The target is the copper chaperone PCu(A)C from Alphaproteobacteria, possibly a single domain of it.

Target sequence: MRLIKEISFATALTLASLYSIATSQAQEIHTGSLTIDHPWSRQSPMAANVAAGFMKITNAGTEDDTLVKATASISGNVQLHDMKMENDVMKMFEVEGGIVIPAGQTVELKPRSLHIMFMDVTAQPKEGETFTGTLVFEKAGVVTVDFEVMGPMAGMN

Starting minibinder: QDLKKQKKKMEYIKDFIFEQLFGRVKAMREDYDEENGKLRIPFIIEQNGEDKFLVIEGKGGEWTISYSDLEEKNFSDFEDAVEYIVEILQQ

Folding the sequences together gives this model.
Amino acid sequence: MRLIKEISFATALTLASLYSIATSQAQEIHTGSLTIDHPWSRQSPMAANVAAGFMKITNAGTEDDTLVKATASISGNVQLHDMKMENDVMKMFEVEGGIVIPAGQTVELKPRSLHIMFMDVTAQPKEGETFTGTLVFEKAGVVTVDFEVMGPMAGMN
Amino acid sequence: QDLKKQKKKMEYIKDFIFEQLFGRVKAMREDYDEENGKLRIPFIIEQNGEDKFLVIEGKGGEWTISYSDLEEKNFSDFEDAVEYIVEILQQ
């Protein structure tokens, strides 16, 4: 009886540990009328000095809001970027005035589209790690987020 | 299915180059020869006020990198090819 009891206890601890790790990888943040779903990045080449950040932002409110600035622990120079296809060439540019989150809508920051660009990165985070950042909205204010670092091929098809 | 994996790796390289070179990619065009399993992306990038050519080719798990006047380099390891690209683009 004692041996069975100790084996059962050890099994329960192992399962609880795995479950806790899995549930801590997905982040959903509610702030005012905004919901920020799953801030993530992907592992960049180790020698690279840039990285990118992605998420979904839903505005359930009656007024537009604007993401005007972001920060991150891995970068001292963070910009908001967009990409557009022109004559079969992808063009990347900095978004002037911030990213508008219209009332009642969801805006997705994703590869090949609107995204956060972390510049001057000297120590690239690795798959499975997280790093802290902030998002500054005109109306919702400052929101702290954790970016989950995904594998290099995340968001590709 | 090896071509599908090769294409995903090329897409990663492509995304990384746009991220790394923000504002300095002046042109890019995919030239995929699927019959021969060859993936090729020539870029025109700006460096120090001058246009430079970067060509990245992938075939059968091998990678070939040509940058301006530098001697062409070949890699059988994807991560080595990527790190070389990073290094030449940071200068």

Every structure and every effect on binding described here is a computational prediction, and none has been measured.

Candidate 1 changes binder glutamate 19 to asparagine, phenylalanine 22 to tyrosine, phenylalanine 78 to valine and glutamine 90 to tryptophan. In the starting design, Glu19 (helix 1) forms a salt bridge with target Arg42 and touches Met117, while loop residue Phe22 lies against target His81, Met92, Phe93 and Glu94. On helix 2, Phe78 meets target Met153 and Gln90 hydrogen-bonds to the target backbone at Ala47. The predicted effect is unfavorable for binding, and the starting design remains the current lead. The candidate cannot be placed reliably on the target, and no single substitution can be blamed.

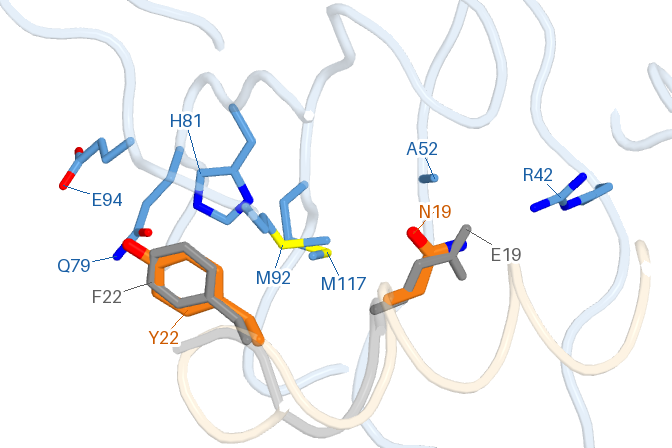
Phenylalanine 22 to tyrosine and glutamate 19 to asparagine near target Arg42, His81 and Met92, with old side chains gray, new ones orange and target residues blue. Here and below, any dashes link polar atoms that lie close in one sampled model; the description keeps to bonds found in a majority of the models.

Candidate 2 changes aspartate 15 to tyrosine, glutamate 19 to leucine, phenylalanine 22 to leucine and valine 86 to aspartate. Asp15 (helix 1) pairs with target Arg42 and Arg112 and touches Met156, Glu19 and Phe22 sit as above, and Val86 (helix 2) rests on target Pro45 and Ala47. The set likely makes a far looser binder than the current lead. No dependable pose emerges. Removing acids beside the arginines and adding one at a nonpolar contact could each contribute.

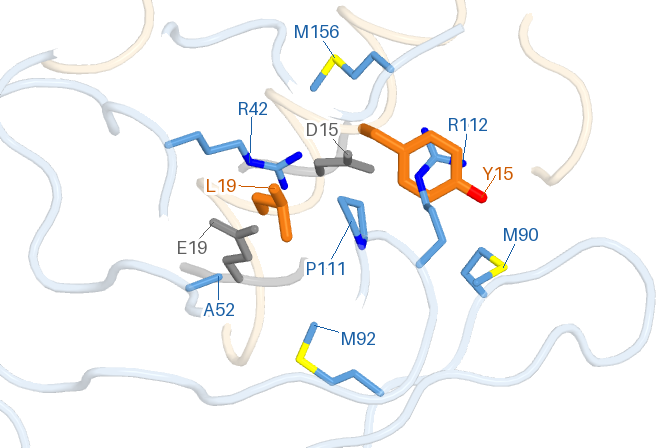
Aspartate 15 to tyrosine and glutamate 19 to leucine, laid onto the earlier design's pose near target Arg42 and Arg112.

Candidate 3 changes glutamine 20 to asparagine on helix 1, where the glutamine hydrogen-bonds to target Asn49. Predicted binding goes down sharply, and the binder's placement becomes uncertain. Asparagine keeps the amide but is a methylene shorter, so reach probably matters.

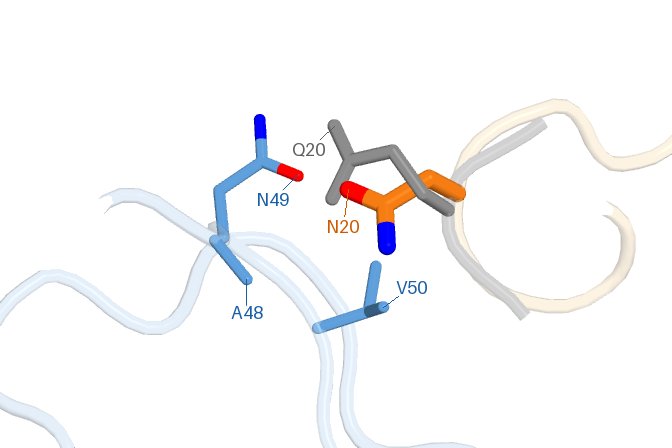
Glutamine 20 to asparagine beside target Ala48, Asn49 and Val50.

Candidate 4 changes methionine 28 to alanine on strand 1, where the methionine only grazes target Asp88 and Val89. The computed effect is neutral, so the current lead stays. Ala28 makes a backbone-to-backbone hydrogen bond with target Met90, and binder Glu30 reaches target Met85. The long side chain seems dispensable.

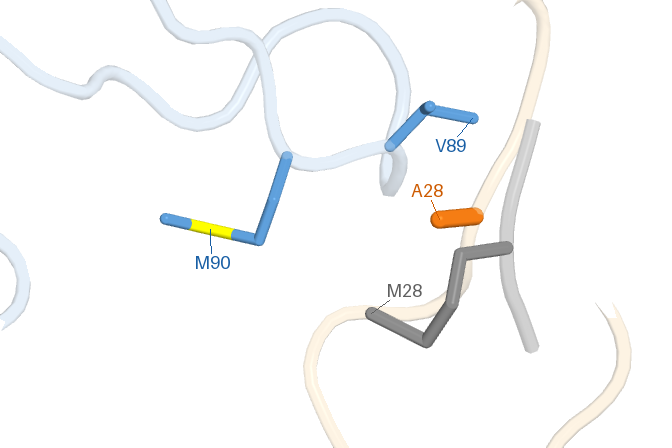
Methionine 28 to alanine beside target Val89 and Met90.

Candidate 5 changes the same lightly engaged methionine 28 to valine. The binder is likely neither tighter nor looser. Val28 brushes target Asp88 and Met90, binder Lys8 gains contact with target Met153, and binder Asp15 loses its close fit against target Arg42. Position 28 again appears tolerant.

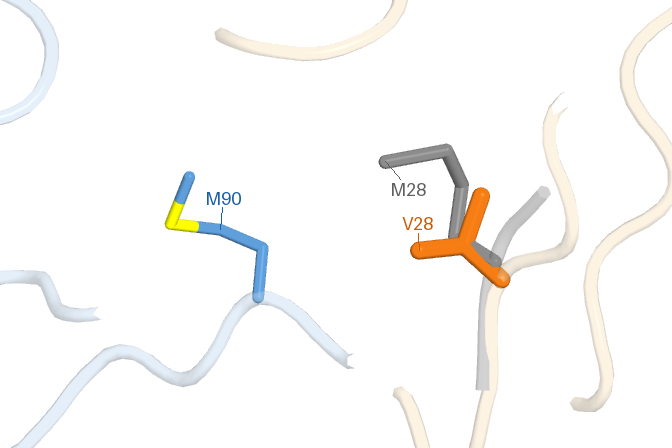
Methionine 28 to valine beside target Met90.

Candidate 6 changes valine 86, which sits against target Pro45 and Ala47, to glutamate. Modelled binding falls steeply, with no trustworthy pose. These target side chains offer no partner for a charge, and the longer glutamate may also crowd their loop.

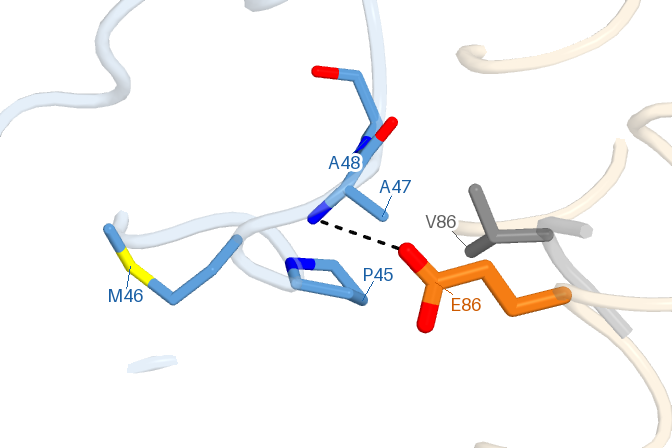
Valine 86 to glutamate beside the target loop from Pro45 to Ala48.

Candidate 7 changes glutamine 90 to glutamate, replacing the amide that bonds to the backbone of target Ala47. The predicted effect is neutral for binding. Glu90 loses that bond and only skims target Asn49, which suggests that this contact at the binder's tail adds little.

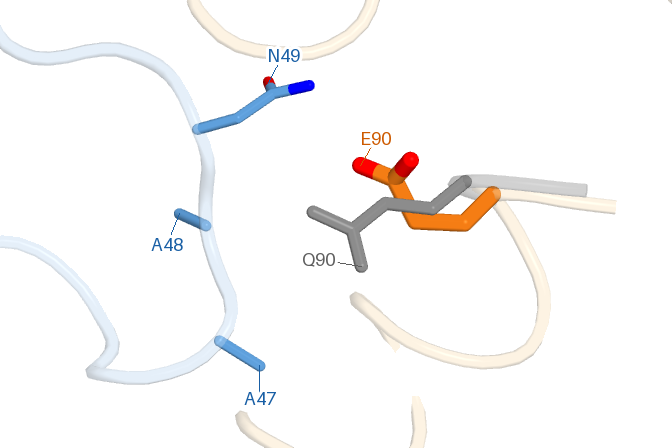
Glutamine 90 to glutamate near target Ala47, Ala48 and Asn49.

Candidate 8 changes glutamate 83 to isoleucine on helix 2. Glu83 lies along target Pro45 and Met46 and hydrogen-bonds to the backbone of Met46 and Ala47. The substitution likely loosens binding relative to the current lead, and the pose becomes unreliable. Isoleucine's side chain cannot accept hydrogen bonds, so it probably leaves the loop's backbone amides unpartnered.

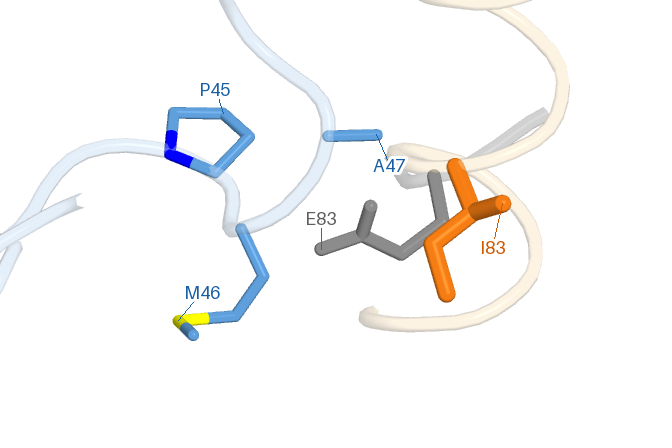
Glutamate 83 to isoleucine beside target Pro45, Met46 and Ala47.

Candidate 9 changes glutamate 11, a helix 1 partner of target Arg112, to aspartate. Predicted binding stays put. Asp11 keeps the salt bridge, so either acid apparently reaches the flexible arginine. Elsewhere, binder Met28 and Glu30 gain contact with target Met90 and Met85 respectively, while binder Asp15 fits less closely against target Arg42.

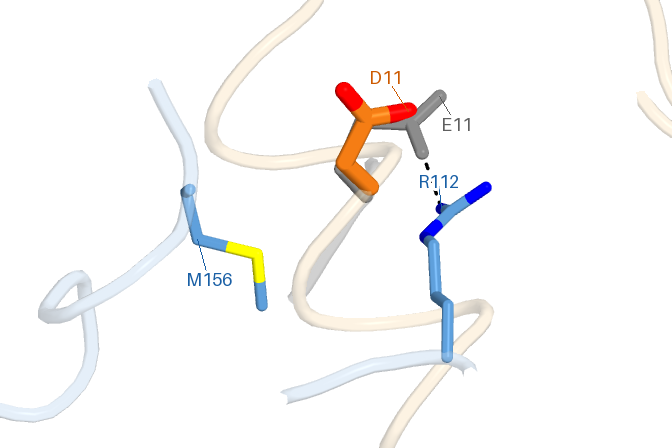
Glutamate 11 to aspartate near target Arg112 and Met156.

Candidate 10 changes lysine 9 to arginine, lysine 14 to glutamate, phenylalanine 16 to tryptophan and arginine 29 to glutamine. On helix 1, Lys9 touches target Met153, Lys14 sits near the like charge of target Arg112, and Phe16 covers target Pro45 and Ala48. Arg29, on strand 1, has no steady contact. The computed effect is neutral, and none is carried forward. Glu14 forms a salt bridge with Arg112, Trp16 keeps the same partners, Arg9 only grazes Met153, and Gln29 stays unengaged. Individual gains and losses could be cancelling.

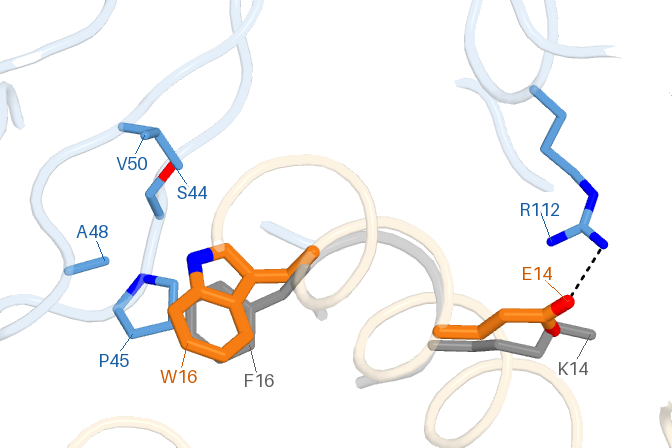
Phenylalanine 16 to tryptophan and lysine 14 to glutamate near target Pro45, Ala48 and Arg112.

Candidate 11 changes lysine 9 to arginine, phenylalanine 18 to leucine, phenylalanine 22 to tryptophan and glutamate 87 to arginine. Lys9 touches target Met153, Phe18 (helix 1) meets target Met83 and Met90, and Phe22 lies against target His81 and residues 92 to 94. Glu87 (helix 2) has no lasting contact. The set likely makes a tighter binder and becomes the current lead, with all four carried forward.

Arg9 and Leu18 keep their predecessors' partners, Arg87 brushes target Ala47, and binder Met28 settles against target Met90. Trp22 keeps His81 and Met92 and trades Phe93 and Glu94 for target Met119. A broad indole plausibly suits this methionine-rich surface, but the gain belongs to the set as a whole.

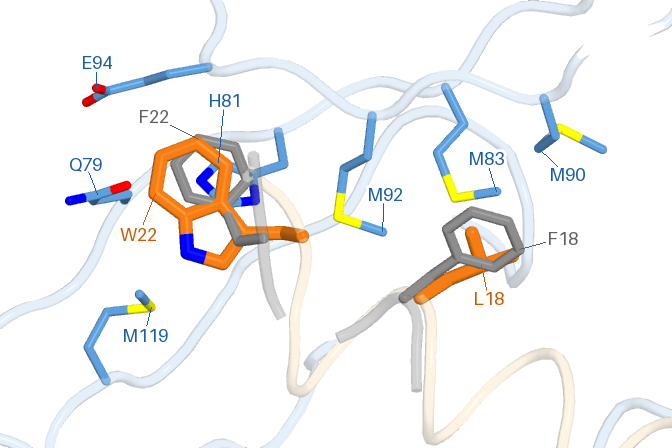
Phenylalanine 22 to tryptophan and phenylalanine 18 to leucine among target His81, Met83, Met90, Met92 and Met119.

Candidate 12 changes tyrosine 12 to glutamate on helix 1. Tyr12 hydrogen-bonds to the backbone of target Gln43 and nestles among Pro45, Pro152, Met153 and Met156. Predicted binding goes down. Glu12 retains only Pro152, binder Phe78 loses target Met153, and binder Glu83 loses its bonds to the target backbone. The ring probably fills a nonpolar site and helps seat helix 2 as well.

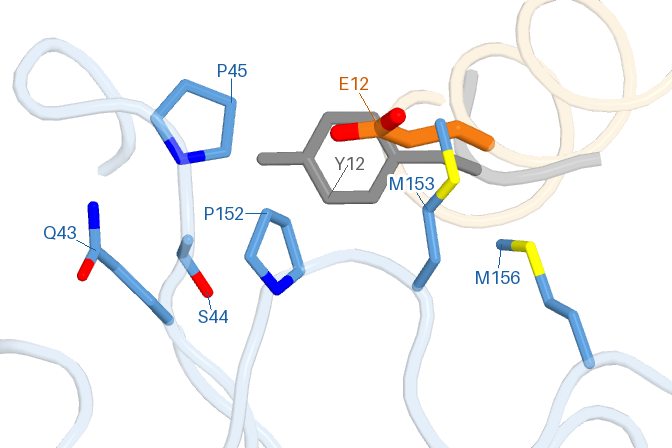
Tyrosine 12 to glutamate among target Gln43, Pro45, Pro152, Met153 and Met156.

Candidate 13 changes phenylalanine 16, which covers target Pro45 and Ala48, to leucine. The modelled effect is neutral, and Phe16 stays. Leu16 keeps Pro45, while binder Val86 takes up Ala48 and binder Glu83 contacts target Met46. Binder Tyr12 loses Pro45, and binder Asp15 loses its salt bridge to target Arg42. A nonpolar side chain seems sufficient here, perhaps because its neighbors compensate.

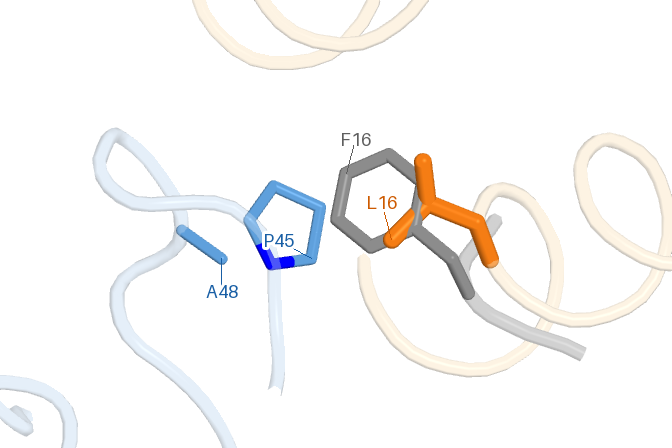
Phenylalanine 16 to leucine beside target Pro45 and Ala48.

Candidate 14 returns arginine 9, which touches target Met153, to lysine. Binding is likely neither tighter nor looser, and the current lead keeps Arg9. Lys9 makes only slight contact with Met153, while binder Glu83 and Val86 gain target Met46 and Ala48 respectively. Arg9 therefore seems unlikely to explain the gain in candidate 11.

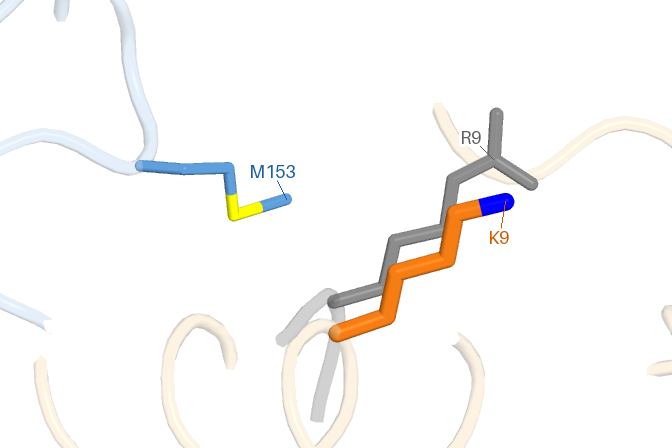
Arginine 9 to lysine beside target Met153.

Candidate 15 changes valine 86, resting on target Pro45 and Ala47, to alanine. Predicted binding goes up, and this becomes the current lead. Ala86 keeps both partners and adds target Ala48. Binder Glu83 gains target Met46, and binder Tyr12 shifts from target Pro45 to Arg42. A small, helix-favoring residue may let helix 2 sit closer to the loop, consistent with the poor showing of glutamate here.

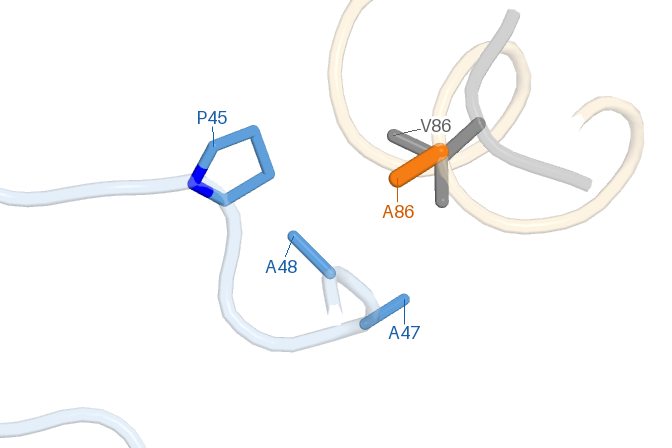
Valine 86 to alanine beside target Pro45, Ala47 and Ala48.

Candidate 16 changes glutamine 20 to asparagine in the current lead, where Gln20 bonds to target Asn49 and also touches Val50. The computed effect is strongly unfavorable for binding. Asn20 keeps Val50 but loses the hydrogen bond. Target Met156 contacts binder Asp15 instead of Glu11, and binder Tyr12 loses target Arg42. Together with candidate 3, this suggests that the amide needs glutamine's length.

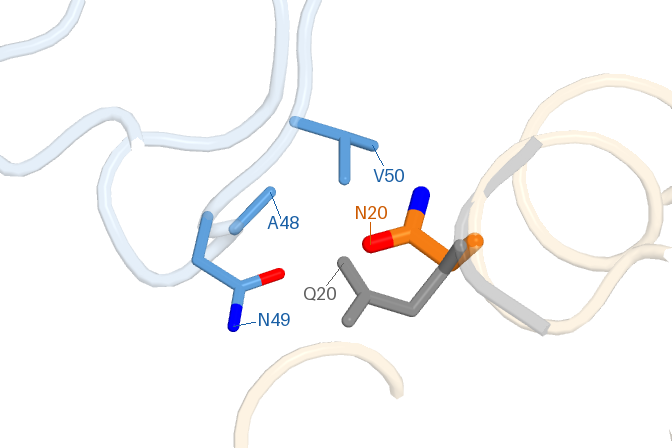
Glutamine 20 to asparagine near target Asn49 and Val50.

Candidate 17 changes aspartate 15 to serine, leucine 18 to isoleucine, glutamate 19 to aspartate and phenylalanine 78 to arginine. Their target partners are Arg42 and Arg112 for Asp15, Met83 for Leu18, Arg42, Met92 and Met117 for Glu19, and Met153 for Phe78. The set likely makes a much looser binder, whose position cannot be established. Weaker pairing with the arginines is a plausible cause, though the other substitutions may contribute.

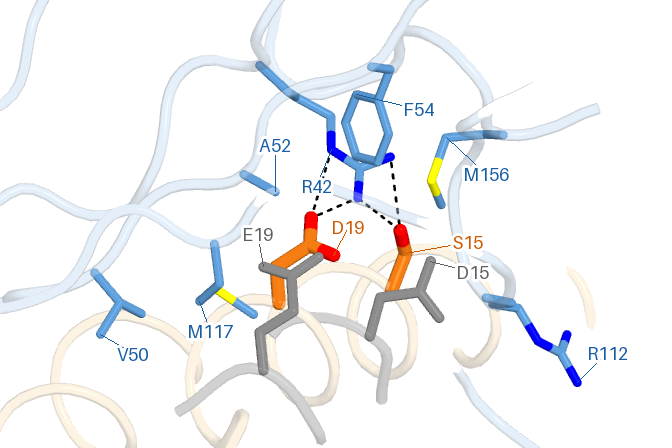
Glutamate 19 to aspartate and aspartate 15 to serine near target Arg42, Arg112 and Met117.

Candidate 18 changes lysine 14, still close to the positive charge of target Arg112, to glutamate. Predicted binding goes up, making this the current lead. Glu14 forms a salt bridge with Arg112, probably turning repulsion into attraction. In candidate 10, the accompanying substitutions or the different background may have masked this benefit.

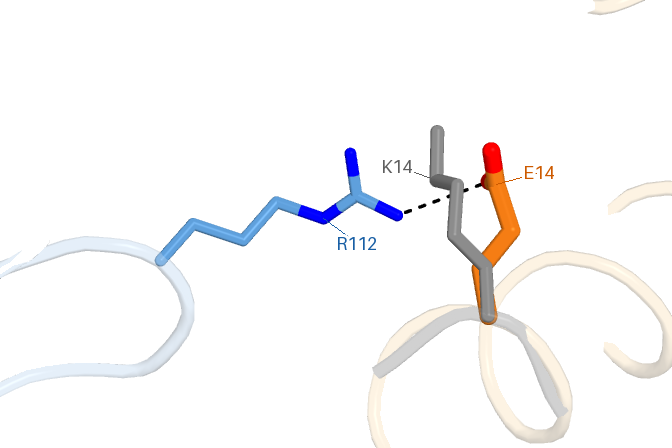
Lysine 14 to glutamate beside target Arg112.

Candidate 18 is the best design overall, with a confidently modelled interface and far better predicted binding than the start. It carries Arg9, Glu14, Leu18, Trp22, Ala86 and Arg87.

Final sequence: QDLKKQKKRMEYIEDFILEQLWGRVKAMREDYDEENGKLRIPFIIEQNGEDKFLVIEGKGGEWTISYSDLEEKNFSDFEDAVEYIARILQQ

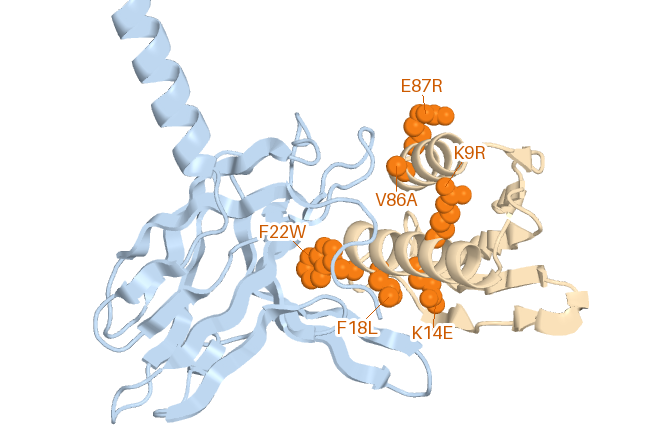
The final complex, with the target pale blue, the binder pale orange and side chains that differ from the start as orange spheres.

Against this target, the predictions favor an acidic face on binder helix 1, with Glu14, Asp15 and Glu19 meeting target Arg42 and Arg112. Glu14 is supported by a single substitution, whereas Asp15 and Glu19 were altered only in combinations. The predictions also favor Tyr12 against target Pro152, Met153 and Met156, and nonpolar residues at binder positions 18 and 22 over the target's other methionines, with leucine and tryptophan in the best design.

The target loop from Pro45 to Asn49 is best met by a nonpolar residue at binder position 16, full-length Gln20, a hydrogen-bond acceptor such as Glu83, and a small Ala86. Binder positions 9, 11, 28 and 90 tolerate the single substitutions tried. The choices to avoid, by these predictions, are a positive charge at 14, glutamate at 12 or 86, a shortened amide at 20, and a purely nonpolar side chain at 83.